# Editing a nanobody against ribosomal protein bS20

The target is bS20, a protein of the bacterial small ribosomal subunit. The binding site spans the faces of neighboring helices, a short loop and the target's C-terminal end.

Target sequence: MPNTKSAGRRMRNSARKQVRNTVVRTQVKTAVKKFRAAVESSLDTSPEVLRVAISTLDKAVKKGVIKRNTADRKKSRLTIALNKATAAAAAKK

Starting nanobody (VHH): DVQLVESGGGLVQAGGSLRLSCAASGFTIIDYYMYWGRQAPGKGREWVSGIGQLIPYTAYASSVKGRFTISRDNAKNTLYLQMNNLKPEDTALYYCARMLRKNGEDYHYWGQGTQVTVSS

This is the structural model for those sequences.
Amino acid sequence: MPNTKSAGRRMRNSARKQVRNTVVRTQVKTAVKKFRAAVESSLDTSPEVLRVAISTLDKAVKKGVIKRNTADRKKSRLTIALNKATAAAAAKK
Amino acid sequence: DVQLVESGGGLVQAGGSLRLSCAASGFTIIDYYMYWGRQAPGKGREWVSGIGQLIPYTAYASSVKGRFTISRDNAKNTLYLQMNNLKPEDTALYYCARMLRKNGEDYHYWGQGTQVTVSS
Repeated sequence: MPNTKSAGRRMRNSARKQVRNTVVRTQVKTAVKKFRAAVESSLDTSPEVLRVAISTLDKAVKKGVIKRNTADRKKSRLTIALNKATAAAAAKK
Repeated sequence: DVQLVESGGGLVQAGGSLRLSCAASGFTIIDYYMYWGRQAPGKGREWVSGIGQLIPYTAYASSVKGRFTISRDNAKNTLYLQMNNLKPEDTALYYCARMLRKNGEDYHYWGQGTQVTVSS
């Protein structure tokens, strides 16, 4: 049978990766939720809030936690929601 | 210092075309919602067209849709309005603006404007 030291190292490495991935997914979920709340309540459309959400998605792609296509779709949807709300406010002036 | 400088206005016959430019300094236009508005004599300001922050999400007032095109050149930090098939009712002072919504409030910065006069 293969040695148990190698199997033990793979198990510990997989568990550490799983914990890290869970943290990153939670960070993405939190950033998206915060951004959507800001857009929907018209509280903040500043470039900084948008950049934080985009950066969080890009970091998750770099770490392999989400796929590029998933991140691109989320970024597009968030940016469109922001611009739709801002365009509506601008049109009232 | 934030500054918006419009140019390209003038006198043009009905059916003609003009391209307005808005040179921005003190900020990067792609980071903000940018728009063109206009004000005809004796009337209030009218929003004409906007372009979204970070992406080219464009919108137009119904009175200009199909005739006007908003665009930007990020390298030149400049906003444009291409106006085709101009009509006498398009006669107005045209201004560009930067908009930001923060803490539930709307912050607008407007340029001084450029005059467009359309003769019949």

All structures and binding outcomes here are computed predictions, and none comes from an experiment. Residues are numbered sequentially along each chain, not by an antibody scheme.

In the starting design, the binder's CDR1 and CDR2 loops lie against the target's helices, while CDR3 hydrogen-bonds to the target stretch from Ser42 to Thr45. Each mutant is compared with the parent sequence, meaning the best design so far.

## Y33V, R101T and N103E

What happens with valine at CDR1 position 33, plus threonine and glutamate at CDR3 positions 101 and 103?

Result: Computed binding goes down sharply. In the parent sequence, Tyr33 rests on target Thr86, Ala87 and Ala90, Arg101 hydrogen-bonds to target Ser42 and Thr45, and Asn103 pairs its backbone with target Leu43. The mutant has no reliable placement, and no single edit can be blamed.

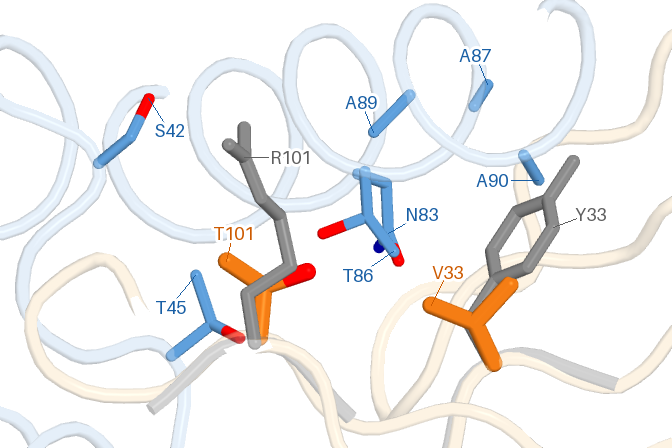
R101T and Y33V are overlaid on the parent pose near target Ser42, Thr45 and Thr86, with old side chains gray, new ones orange and target residues blue. Only one of the repeated predictions is pictured each time, with dashes for its possible hydrogen bonds; a bond that most other predictions lack is treated as absent in the text.

## Y33M

How does methionine fare in place of binder Tyr33?

Result: This edit is computed to be strongly unfavorable, and the bound position becomes uncertain. Target Thr86, Ala87 and Ala90 offer a patch of small side chains, which a broad, rigid ring probably covers better than a flexible chain.

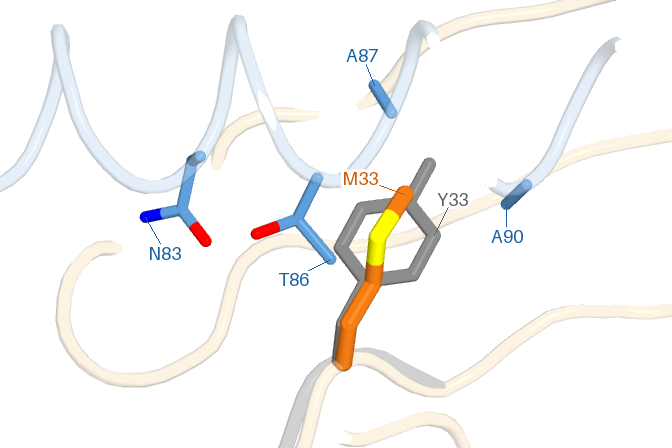
Y33M is overlaid on the parent pose beside target Thr86, Ala87 and Ala90.

## Y33N, Y35F and Y57G

What follows from replacing three tyrosines across CDR1 and CDR2?

Result: The mutant comes out far behind in the prediction, with no dependable pose. It removes the ring of binder Tyr33, the hydroxyl of Tyr35 near target Ala90, and the Tyr57 side chain that lies against target Ile80, Asn83 and Lys84. Losing Tyr33 may be enough, but the effects are not separated.

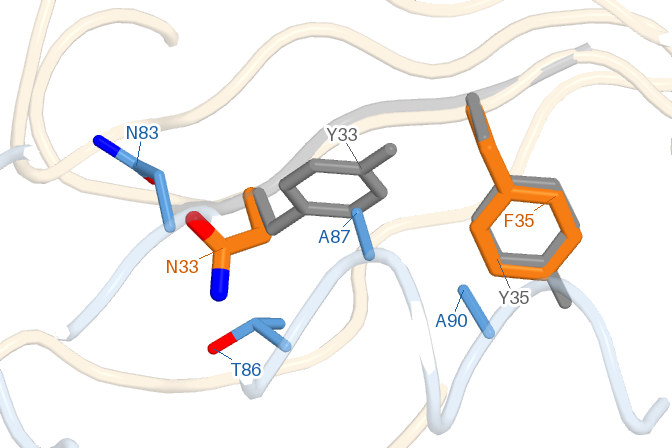
Y33N and Y35F are superimposed on the parent pose near target Thr86, Ala87 and Ala90.

## Y33V, Q53V and R101Q

What if binder Tyr33 and Gln53 become valines and Arg101 becomes glutamine?

Result: The combination is predicted to weaken binding greatly. Besides changing both large side chains, it alters a CDR2 residue that touches target Leu82 and bonds through its backbone to target Asn83. Without a trustworthy complex, the individual costs remain unknown.

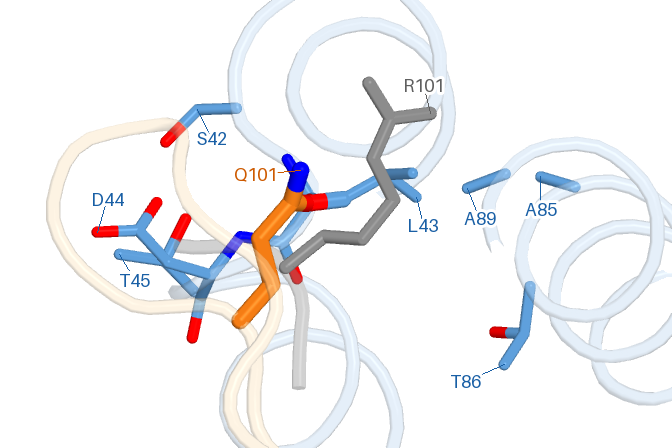
R101Q is shown with target Ser42 through Thr45 and Ala89.

## Y57A, R101Y and G104L

How does the binder respond to alanine at 57, tyrosine at 101 and leucine at 104?

Result: Computed binding goes down, and no clear pose emerges. Binder Gly104 normally makes a backbone hydrogen bond with target Leu43, and leucine may restrict the loop shape this requires. Losing the helix contacts of Tyr57 or the bonding of Arg101 could matter as much.

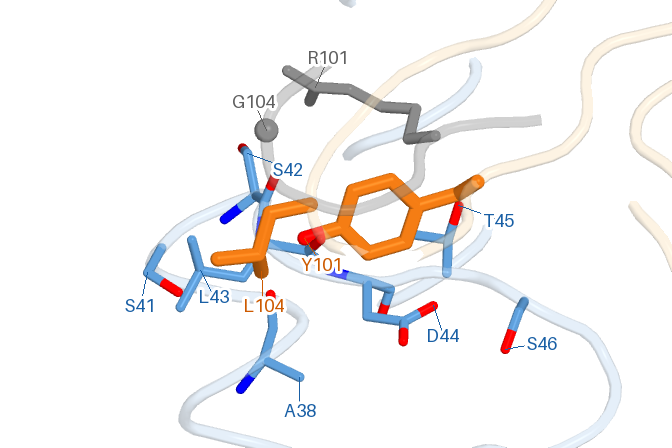
R101Y and G104L are overlaid on the parent pose beside target Ser41 through Ser46.

## R101D

What does reversing the charge at binder position 101 do?

Result: The reversal is computed to be highly unfavorable, leaving the placement unresolved. Arginine reaches target Ser42 and Ala89 while its backbone bonds to target Thr45. Aspartate lacks that reach and may also be repelled by nearby target Asp44.

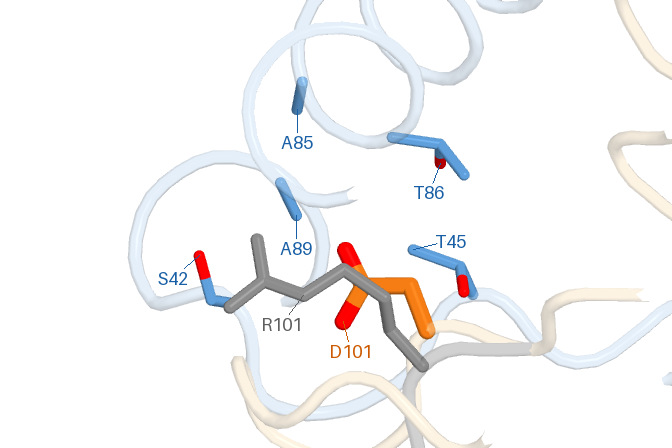
R101D is superimposed on the parent pose near target Ser42, Thr45 and Ala89.

## D106N

What if Asp106 in CDR3 becomes its neutral counterpart, asparagine?

Result: Computed binding goes up, and D106N enters the parent sequence. Both residues only graze target Ala89. Elsewhere, binder Gln53 gains contact with target Leu50, while binder Arg101 loses it with Ala89. Removing a charge at the interface edge may help, though the contacts offer no clear explanation.

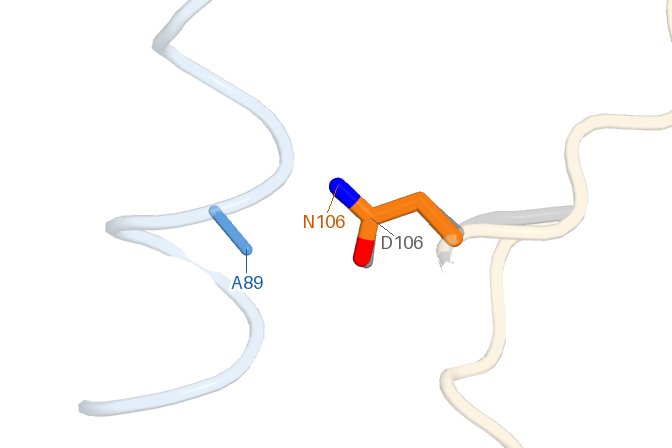
D106N is shown beside target Ala89.

## Y57D

How does aspartate compare with Tyr57 in CDR2?

Result: It comes out behind in the prediction. Aspartate touches and hydrogen-bonds to target Asn83 but gives up the ring's contacts with target Ile80 and Lys84. Binder Gln53 and Arg101 each lose a hydrogen bond to target Thr45, and binder Tyr32 leaves target Pro47. The new bond apparently cannot offset these losses and the cost of partly burying a charge.

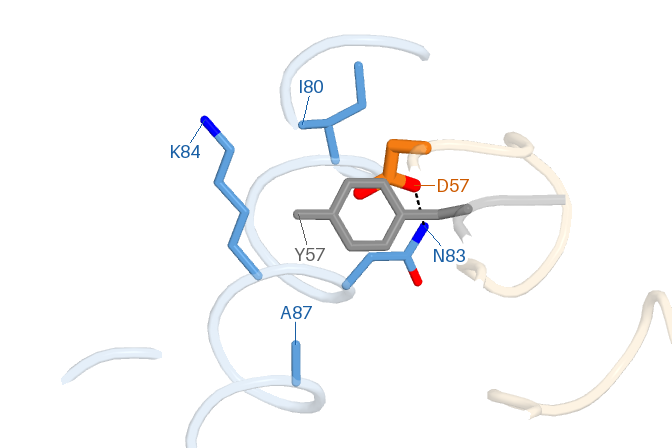
Y57D appears with target Ile80, Asn83, Lys84 and Ala87.

## Q53L

What is the effect of a nonpolar leucine at CDR2 position 53?

Result: The edit is predicted to strengthen binding and is carried forward. Leucine gives up glutamine's hydrogen bond to the target Thr45 backbone and its contact with target Leu50. It reaches target Pro47 instead, keeping the Leu82 contact and the backbone bond to Asn83. These largely nonpolar surroundings plausibly suit leucine, even though binder Asp31 and Leu54 lose some packing.

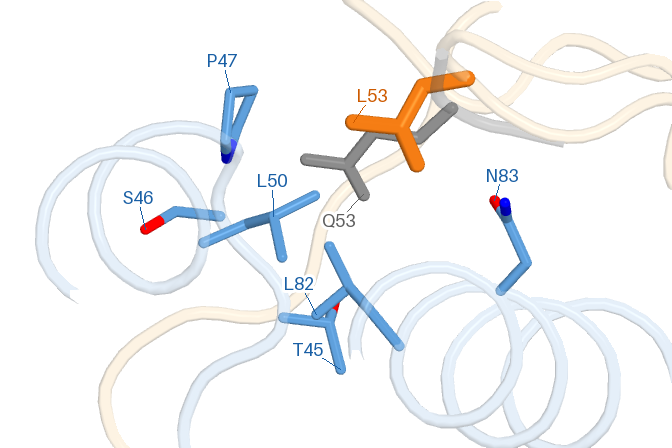
Q53L is shown among target Thr45, Pro47, Leu50, Leu82 and Asn83.

## H108D

What happens when His108 in CDR3 becomes aspartate?

Result: This mutant comes out ahead in the prediction and becomes the parent sequence. Histidine has no consistent partner by this stage, whereas aspartate forms a salt bridge with target Lys93. Binder Tyr35 and Met99 also gain contact with that lysine, and Met99 with target Thr86. The charge pair may hold the target's tail against the binder.

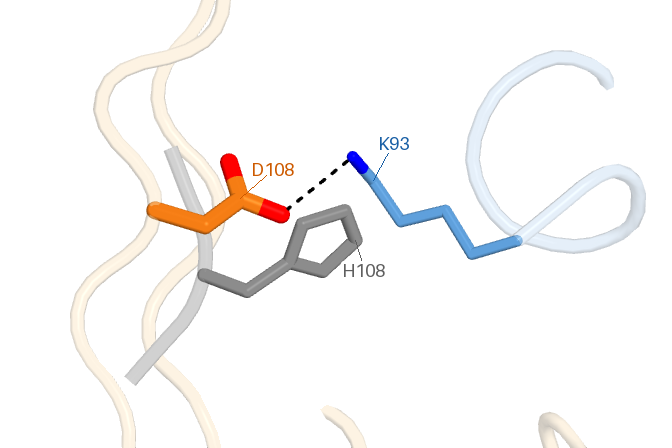
H108D is shown with target Lys93.

## E105I

What does isoleucine do in place of Glu105 in CDR3?

Result: Computed binding is essentially unchanged, and the edit is not kept. Neither side chain stays in contact with the target, which probably explains why such different chemistry matters so little.

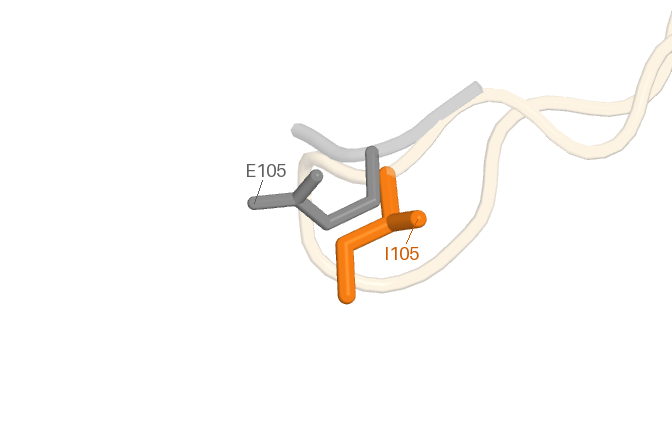
E105I is shown with no target residue close enough to draw.

## N106W

How does tryptophan fare at binder position 106?

Result: It is predicted to weaken binding substantially. Asparagine only brushes target Lys93, while tryptophan lies against both Lys93 and Ala89. However, binder Tyr35 and Met99 lose contact with the lysine, and binder Tyr33 with target Ala90. The large ring seems to gain its contacts by displacing more useful ones.

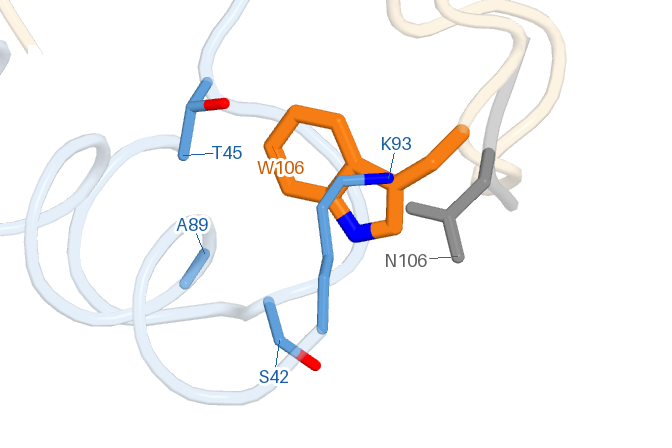
N106W appears with target Ser42, Thr45, Ala89 and Lys93.

## I55V, Y57L and D108W

What comes of valine at 55 and leucine at 57 in CDR2, with tryptophan at 108 in CDR3?

Result: Computed binding goes down steeply, and the mutant cannot be placed reliably. Tryptophan cannot form the salt bridge with target Lys93, valine shortens the side chain on target Thr79, and leucine replaces the ring on target Asn83 and Lys84. The lost charge pair is a plausible cause but is not isolated.

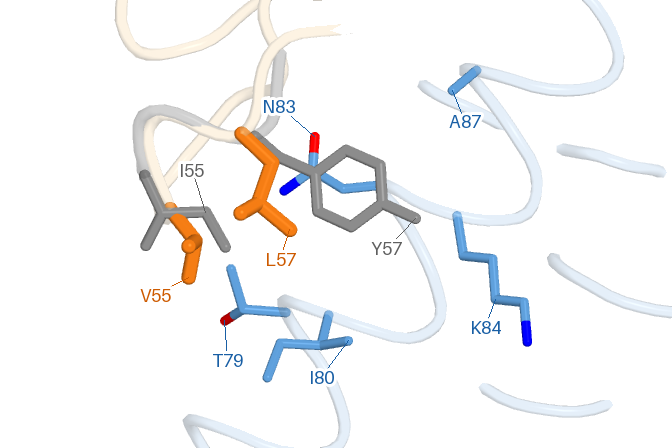
Y57L and I55V are overlaid on the parent pose near target Thr79, Asn83 and Lys84.

## L54W

What if binder Leu54 grows into tryptophan?

Result: The prediction comes out about level, so leucine stays. Tryptophan keeps contact with target Leu50 and trades target Thr79 for the target's Arg51 and Ile54, while binder Lys102 meets target Ser46. There appears to be room for a larger residue, with no evident benefit.

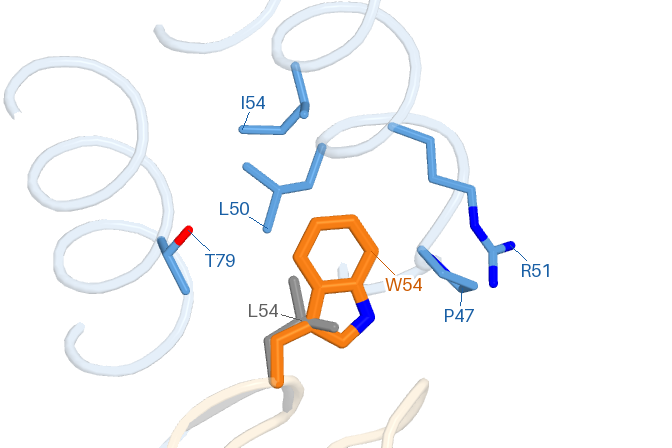
L54W is shown near target Leu50, Arg51, Ile54 and Thr79.

## R101P

How does CDR3 respond to proline at position 101?

Result: The edit is computed to be very unfavorable. Proline still touches target Leu43, but the backbone hydrogen bonds to target Thr45 disappear, as might be expected for a residue with no backbone NH. Binder Tyr32, Tyr35 and Leu100 also lose contacts, and new packing by binder Lys102 and Asp108 apparently does not compensate.

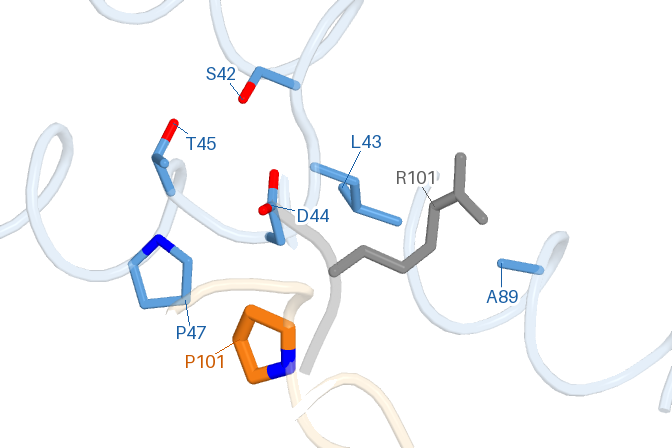
R101P is shown beside target Ser42 through Thr45.

## L53Q, Y57L and M99F

What happens when binder position 53 returns to glutamine, Tyr57 becomes leucine and Met99 in CDR3 becomes phenylalanine?

Result: Together the edits are computed to be favorable, and all three enter the parent sequence. Phenylalanine keeps methionine's contacts with target Thr86, Ala89, Ala90 and Lys93 and adds target Leu43 and Thr45, bridging helix and loop. Gln53 regains its bond to the target Thr45 backbone, while Leu57 only skims the helix.

Elsewhere, binder Ile55 gains contact with target Ser76 and a backbone bond to target Asn83, though binder Tyr35 and Leu54 lose some packing. The bridging ring is an appealing explanation, but the credit belongs to the combination.

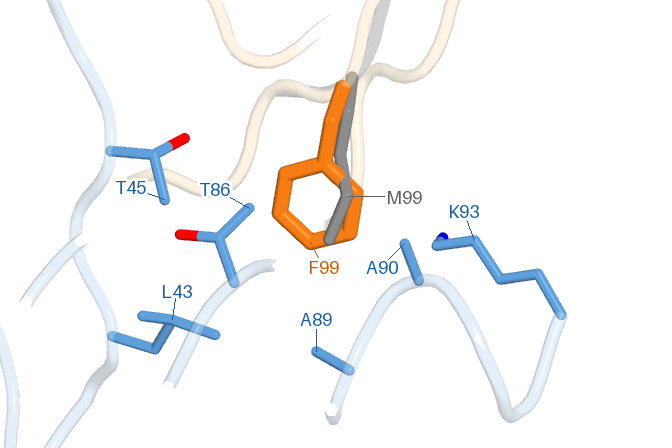
M99F appears among target Leu43, Thr45, Thr86, Ala89, Ala90 and Lys93.

## R101V

How does valine compare with binder Arg101?

Result: It comes out far behind in the prediction, with no settled pose. Here arginine bonds to the target Ser42 backbone, lies along target Leu43 and holds target Thr45 through its own backbone. Valine, like aspartate, retains a backbone NH, so arginine's long, positively charged side chain probably matters too.

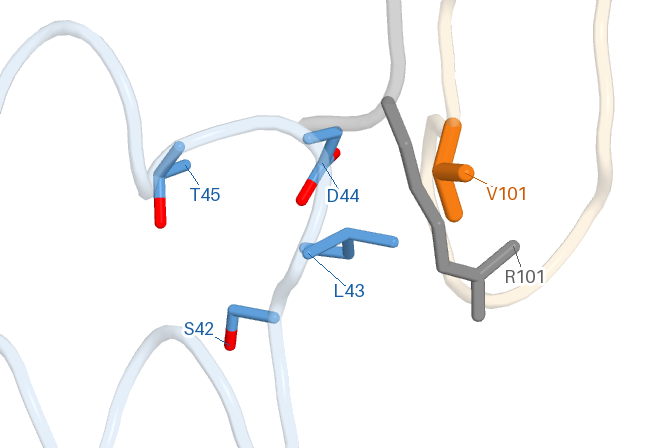
R101V is shown with target Ser42, Leu43, Asp44 and Thr45.

## Y33F, F99Y and N106S

What if the binder loses a hydroxyl at 33, gains one at 99 and takes serine at 106?

Result: The set is predicted to weaken binding severely, and the complex is uncertain. The Tyr33 hydroxyl may matter near target Thr86 and Ala87, or a hydroxyl at 99 may fit poorly between the target's helix and loop. Binder Asn106 has only a glancing contact with target Lys93, but its replacement could also contribute.

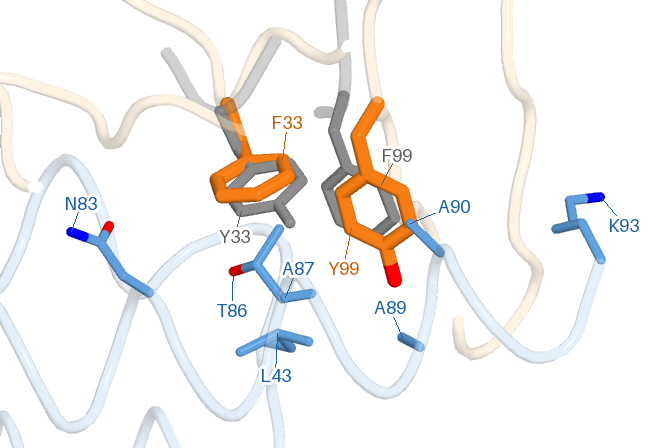
F99Y and Y33F are shown near target Leu43, Thr86, Ala87 and Lys93.

## The resulting design

The best design overall is the L53Q, Y57L and M99F mutant, which comes out far ahead of the start in the prediction and has a confidently modelled interface. Its net edits are Y57L, M99F, D106N and H108D.

Final sequence: DVQLVESGGGLVQAGGSLRLSCAASGFTIIDYYMYWGRQAPGKGREWVSGIGQLIPLTAYASSVKGRFTISRDNAKNTLYLQMNNLKPEDTALYYCARFLRKNGENYDYWGQGTQVTVSS

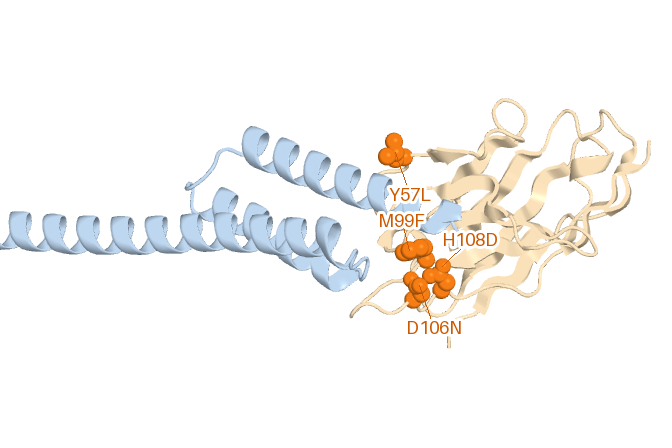
The whole final complex shows the target in pale blue and the binder in pale orange, with side chains that differ from the start as orange spheres.

## What does this target want from a binder?

The predictions favor Tyr33 over the small helix residues Thr86 and Ala87 of the target, Arg101 along target Ser42 to Thr45, and acidic Asp108 opposite target Lys93. They also favor a combination that includes Phe99, whose nonpolar ring spans the target's helix and loop, and they prefer neutral, compact asparagine at binder position 106.

In CDR2, nonpolar Leu54 and Ile55 cover target Leu50, Ser76 and Thr79. Binder position 53 bonds through its backbone to target Asn83 as either leucine or glutamine. Leucine is favored as a lone edit, although the best design carries glutamine.

The predictions argue against methionine at binder position 33, aspartate at 57, tryptophan at 106, and aspartate, proline or valine at 101. Extra bulk at 54 and a nonpolar residue at 105 bring no computed gain. Added contact alone is not enough, and the favored designs all preserve the tyrosine on the helix and the arginine on the loop.